# Nanobody variants against a Streptomyces dehydratase

A tyrosine marks this site on the Streptomyces hydroxymyristoyl-ACP dehydratase, sitting where a strand gives way to a loop of charged and aromatic residues.

Target sequence: MTALDKILHLTPGKRAVAVRNVTGTLPVFDSHFPRFPVLPGVLILDDIVRTARLAAPDAPSGTVWALADVRRVRYRHFAEPGDQLEITVDVTEATETSVTARAAVSVAGRDITTVRQLRLEPAGGGREAS

Starting nanobody: EVQLVESGGGLVQPGGSLTLSCAASGFTDDIIIMAWYRQAPGKKRELVAGVTNDGSTRYMDSVKGRFTISRDNAKNSVYLQMNSLRAEDTAVYYCAAIRIDPRQQWYWGQGTLVTVSS

All structures and binding effects here were computed rather than measured, and may be mistaken. Numbering runs sequentially along each chain, without an antibody scheme. Each candidate was made from, and compared with, the working design, the best nanobody up to that point.

## 1. Ile32→Phe, Arg58→Lys and Ile100→Tyr

Together, Ile32→Phe, Arg58→Lys and Ile100→Tyr, one in each CDR, were predicted to impair binding. Both isoleucines had rested against target Val73, while the arginine lay on target Phe78 and paired with Glu80. The candidate could not be placed reliably, leaving the cause open.

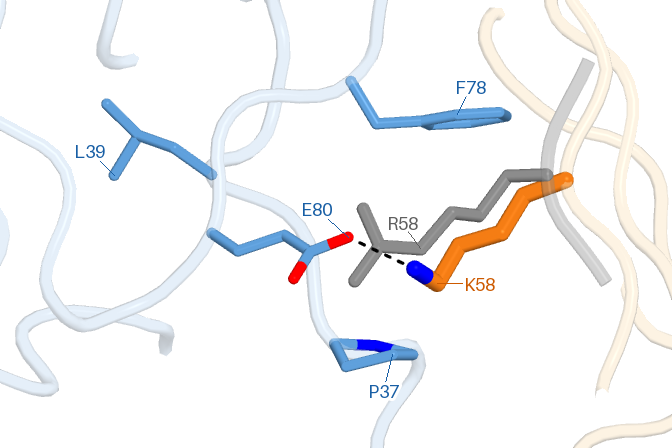
Arg58→Lys near target Pro37, Leu39, Phe78 and Glu80, with the old side chain gray, the new one orange and the target's residues blue. The close-ups each come from a single predicted structure, whose polar contacts are dashed; the text follows the consensus of the predictions, so the two can differ.

## 2. Thr52→Ile

Thr52→Ile in CDR2 came out behind in the prediction. The threonine had hydrogen-bonded to the backbone of target Tyr75 and nestled against that residue and Phe78. Isoleucine's placement was uncertain, but it keeps the branching and lacks the hydroxyl, suggesting that the hydrogen bond mattered.

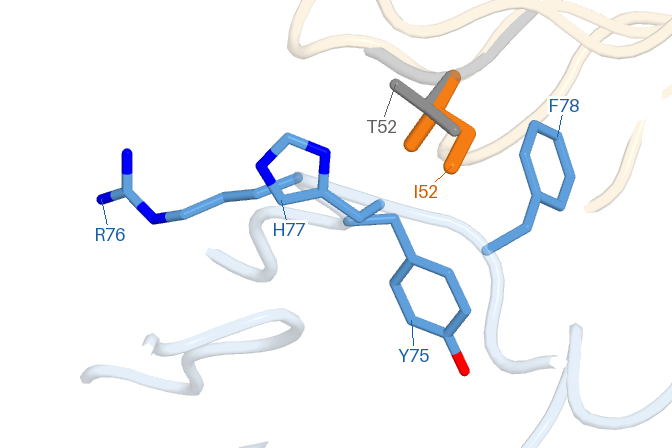
Thr52→Ile, overlaid on the earlier design's pose, beside target Tyr75 through Phe78.

## 3. Gly50→His

With Gly50→His in CDR2, predicted binding was reduced. The glycine had only grazed target Phe78. An imidazole ring may crowd that spot, though no dependable arrangement emerged to show it.

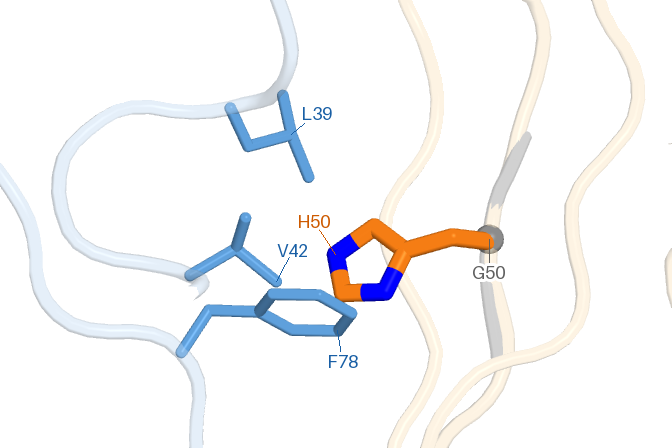
Gly50→His, overlaid on the earlier pose, with target Leu39, Val42 and Phe78.

## 4. Ser56→Gly

Ser56→Gly in CDR2 was predicted to improve binding and was kept. The serine's hydrogen bond to the backbone of target Arg76 disappeared, and the nanobody shifted. Binder Arg58 reached target Phe36 and binder Gln104 reached target Val42, while binder Ile32 and Ile33 left target Val73 and Tyr75, respectively. Glycine's flexibility perhaps allowed a seating worth more than the lost bond.

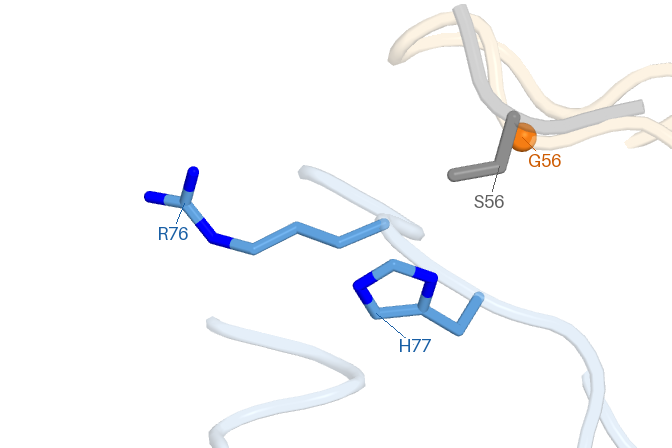
Ser56→Gly beside target Arg76 and His77.

## 5. Ile33→Tyr

Ile33→Tyr in CDR1 made the modelled interaction much weaker. The isoleucine had leaned on target Phe78, and the candidate had no trustworthy fit. A long, rigid phenol may be too large there.

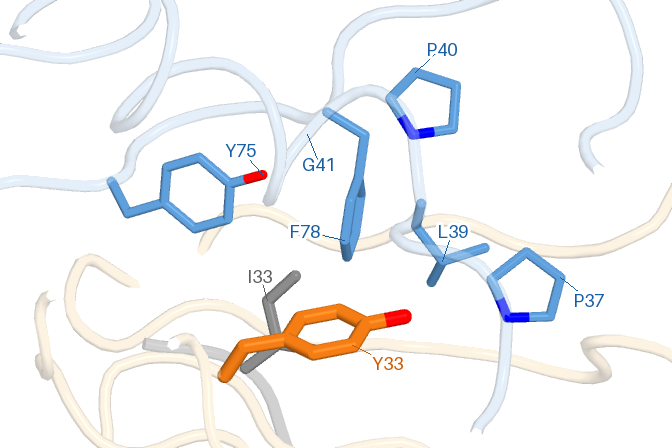
Ile33→Tyr among target Pro37, Leu39, Pro40, Tyr75 and Phe78.

## 6. Asp101→Gly

Asp101→Gly in CDR3 came out ahead in the prediction and joined the working design. The aspartate had skimmed target Leu45, and glycine also brushed Leu67 and Val70. Binder Tyr37 replaced Arg58 against target Phe36, and binder Pro102 met target Ala68. Removing a charge beside hydrophobic residues plausibly helped.

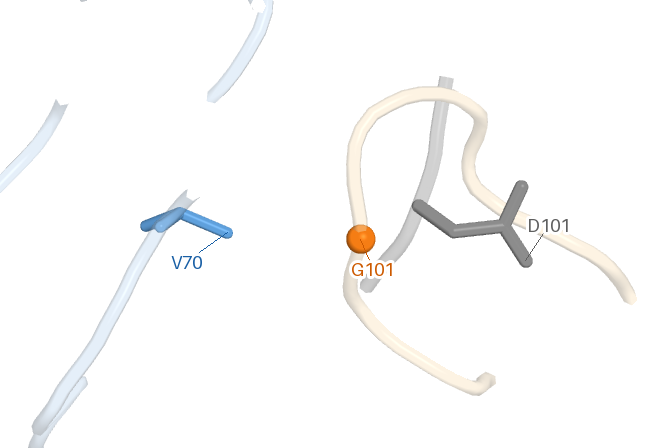
Asp101→Gly near target Val70.

## 7. Gly50→Asp, Asp54→Leu and Pro102→Leu

Combining Gly50→Asp and Asp54→Leu in CDR2 with Pro102→Leu in CDR3 greatly reduced predicted binding. The new aspartate pressed on target Phe78, and binder Leu102 kept the contact with target Ala68. Binder Leu54 lay along target Arg74 through Arg76 but gave up the salt bridges to both arginines. The bridge from binder Arg58 to target Glu80 went too. Lost charge pairing may explain the drop, although no change was isolated.

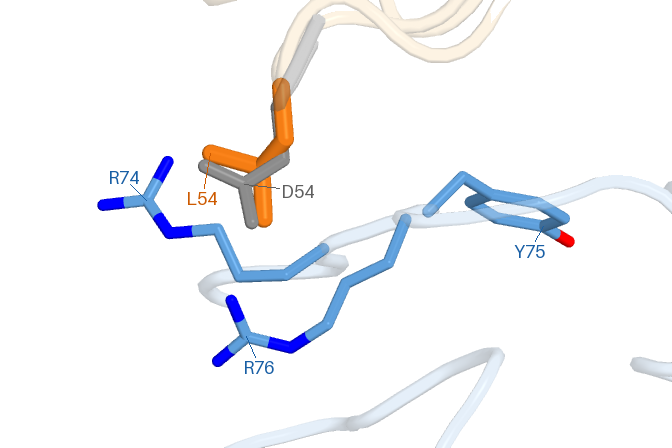
Asp54→Leu against target Arg74, Tyr75 and Arg76.

## 8. Asn53→Tyr

Asn53→Tyr in CDR2 weakened the modelled interaction. The asparagine had hydrogen-bonded to the backbone of target Val73 and Tyr75, whereas tyrosine found no lasting contact. Binder Asp54 also lost its salt bridge to target Arg76. A short amide seems to suit this strand better than a ring.

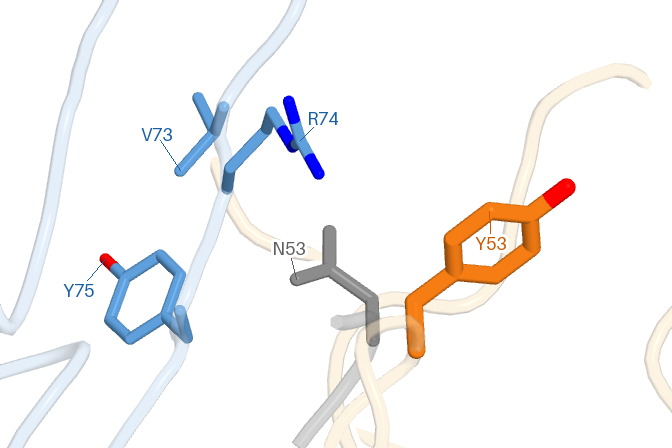
Asn53→Tyr beside target Val73, Arg74 and Tyr75.

## 9. Thr52→Lys, Ile98→Met and Trp106→Phe

The candidate carrying Thr52→Lys, Ile98→Met and Trp106→Phe fell far behind in the prediction. In CDR3, the isoleucine and tryptophan had covered target Val42, the latter also reaching Phe36. No reliable complex emerged. Losing the threonine's hydrogen bond is one suspect, as in candidate 2, but the other changes may have contributed.

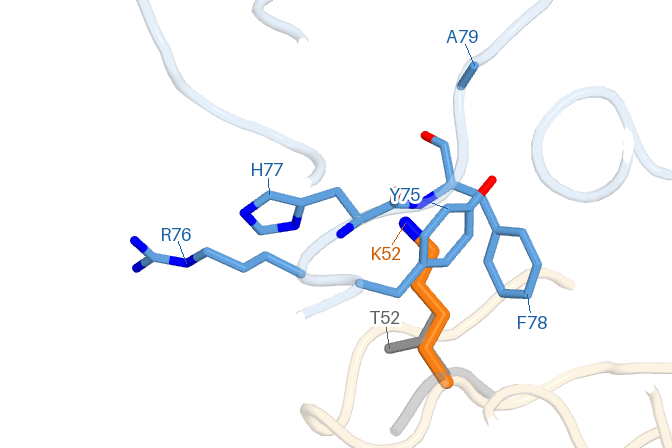
Thr52→Lys, overlaid on the earlier pose, with target Tyr75 through Ala79.

## 10. Thr52→Met, Ile100→Leu and Gln104→Trp

Thr52→Met, Ile100→Leu and Gln104→Trp were jointly predicted to impair binding severely. In CDR3, the isoleucine had fitted against target Leu45, Val70 and Val73, and the glutamine had hydrogen-bonded to the backbone of target Val42. Two polar partners of the target backbone were thus replaced, a plausible cost, though the new geometry was uncertain.

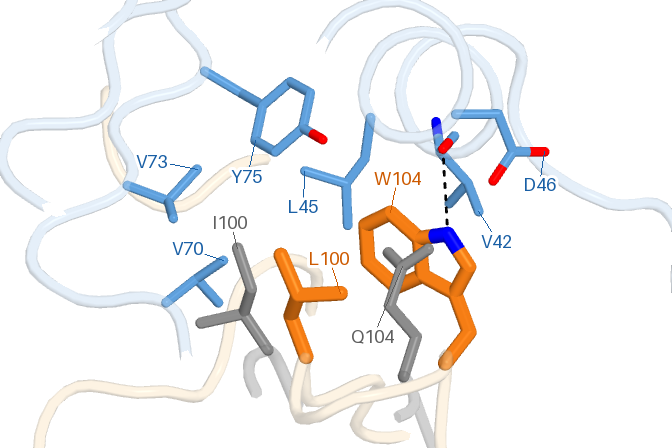
Gln104→Trp and Ile100→Leu among target Val42, Leu45, Asp46, Val70, Val73 and Tyr75.

## 11. Asn53→Val, Ile100→Leu and Trp106→Tyr

After Asn53→Val, Ile100→Leu and Trp106→Tyr, predicted binding was sharply reduced. Valine cannot reproduce the asparagine's side-chain hydrogen bonds, and the other changes reshaped residues that had covered target Phe36, Val42 and the Leu45 patch. Without a credible placement, their effects could not be separated.

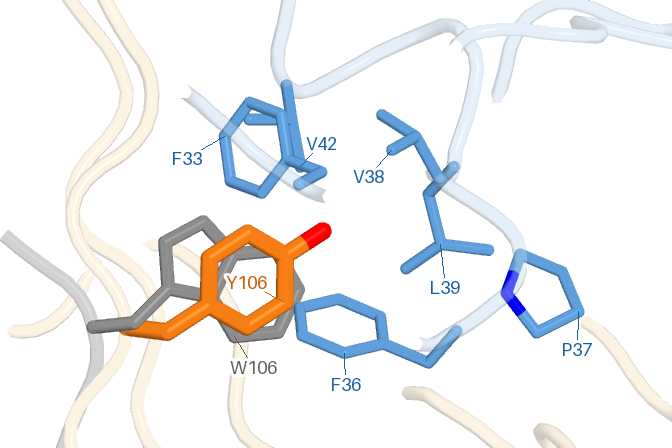
Trp106→Tyr, overlaid on the earlier pose, near target Phe33, Phe36, Val38 and Val42.

## 12. Val51→Thr

Val51→Thr in CDR2 left predicted binding essentially unchanged and was not kept. Both residues scarcely reached target Phe78, which probably explains why a similarly shaped polar side chain was tolerated. Elsewhere, contacts were traded: binder Ile100 gained target Val42, for example, while binder Gln104 left target Leu45.

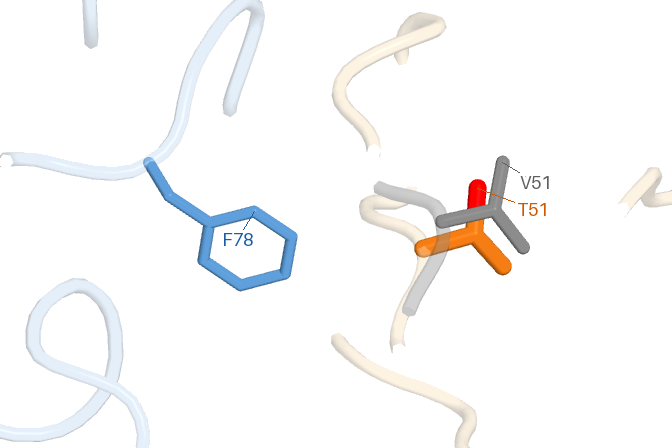
Val51→Thr near target Phe78.

## 13. Gly56→Glu

Gly56→Glu was predicted to impair binding. The glutamate hydrogen-bonded to target His77 and lay against Phe78, but binder Ile98 and Gln104 came away from target Val42 and Leu45. As with serine here, a local hydrogen bond may have come at the expense of the overall seating.

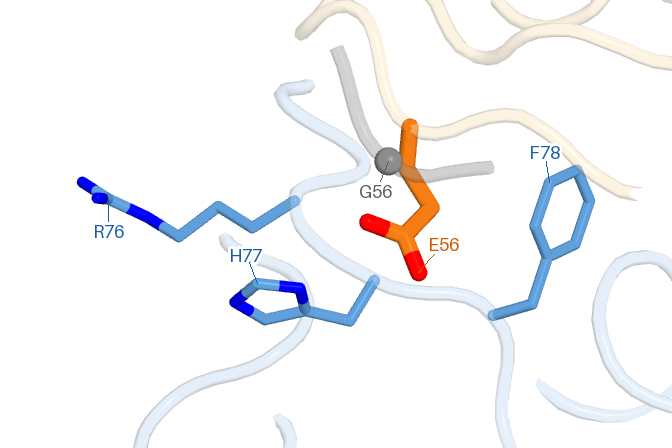
Gly56→Glu beside target Arg76, His77 and Phe78.

## 14. Asp29→Ser, Asp54→Glu and Gly101→Ser

With Asp29→Ser, Asp54→Glu and Gly101→Ser, the modelled interaction got stronger, and all three were carried forward. Neither serine touched the target steadily. Binder Glu54 lacked the aspartate's salt bridges, but stretched along target Arg74 through Arg76 and made a main-chain hydrogen bond to the backbone of Tyr75. Binder Ile32 and Pro102 picked up target Val73 and Leu67. Closer pairing with the strand could explain the gain, but no single change can be credited.

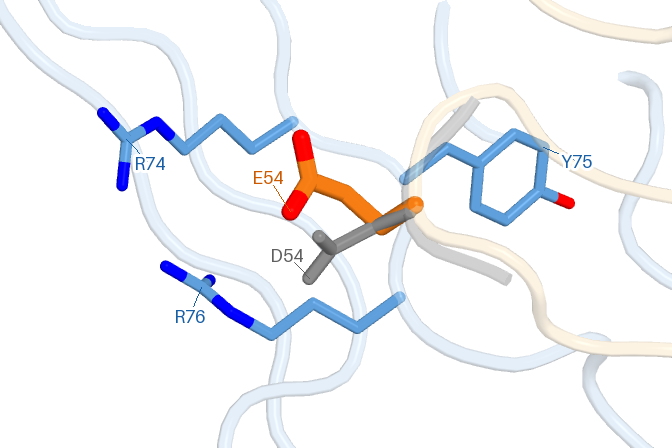
Asp54→Glu against target Arg74, Tyr75 and Arg76.

## 15. Asn53→Met

Asn53→Met came out far behind in the prediction. Methionine merely brushed target Tyr75, forfeiting the bonds to the target backbone, and neighbouring binder Glu54 lost its main-chain bond as well. Taken with candidate 8, this suggests that the amide held CDR2 against the strand.

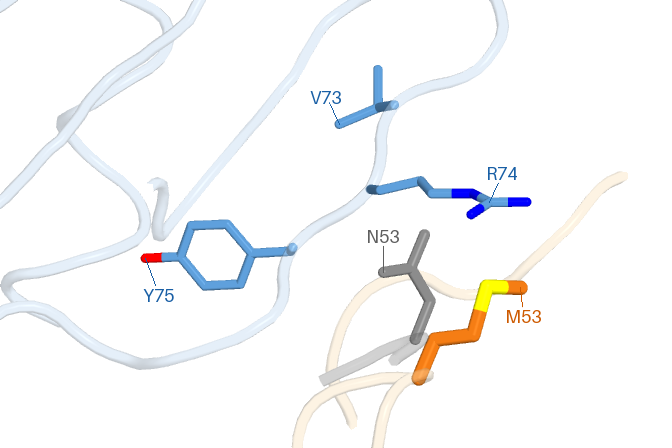
Asn53→Met beside target Val73, Arg74 and Tyr75.

## 16. Ile32→Leu, Glu54→Asp and Pro102→Leu

Ile32→Leu, Glu54→Asp and Pro102→Leu together reduced predicted binding. Binder Leu32 kept target Tyr75 but lost Val73, and binder Leu102 kept target Leu67 but lost Ala68 and Asp69. The aspartate regained a salt bridge to target Arg74 while losing the main-chain bond. That charge pair apparently did not offset the combined losses.

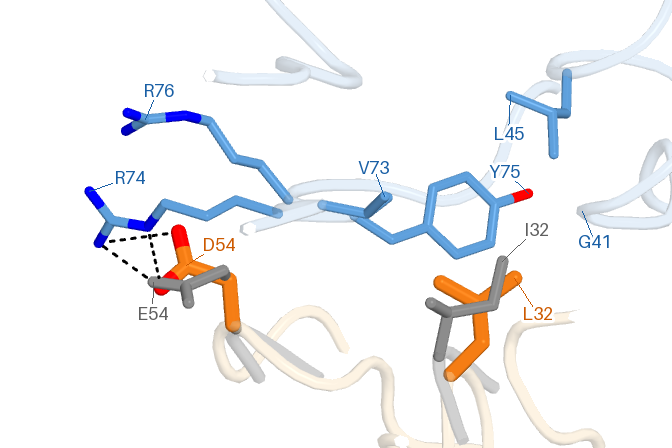
Glu54→Asp and Ile32→Leu near target Leu45 and Val73 through Arg76.

## What this target wants

Candidate 14 was the best overall, with predicted binding far better than the start and a moderately confident interface. It differed from the start by Asp29→Ser, Asp54→Glu, Ser56→Gly and Asp101→Ser.

Final nanobody: EVQLVESGGGLVQPGGSLTLSCAASGFTSDIIIMAWYRQAPGKKRELVAGVTNEGGTRYMDSVKGRFTISRDNAKNSVYLQMNSLRAEDTAVYYCAAIRISPRQQWYWGQGTLVTVSS

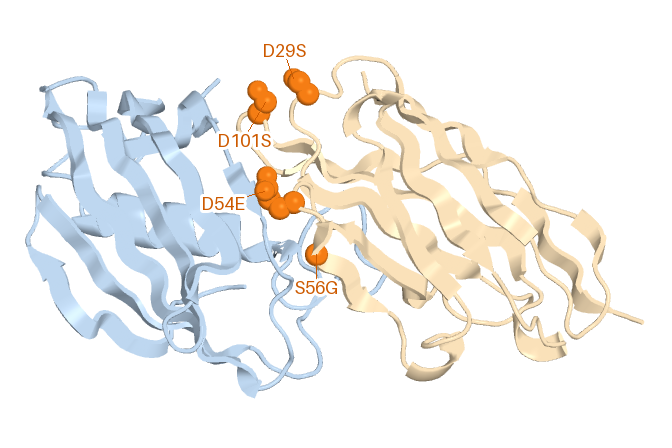
The final complex, with the target pale blue, the binder pale orange and side chains that differ from the start as orange spheres.

The predictions favored short polar side chains, binder Thr52 and Asn53, that hydrogen-bond to the target backbone at Val73 and Tyr75. Nearby, they preferred glycine at binder positions 50 and 56, and isoleucine over tyrosine at 33. The best design also laid Glu54 along the target strand and paired Arg58 with target Glu80, though neither was tested alone.

In CDR3, Ile98, Ile100, Pro102 and Trp106 covered the target's hydrophobic surface around Val42, Leu45, Leu67 and Val70, but were only changed in combinations. A small, uncharged residue was favored at binder position 101. The predictions argued against replacing the backbone-binding residues with hydrophobic ones, adding bulk near target Phe78, or judging a change by one new hydrogen bond without checking the rest of the interface.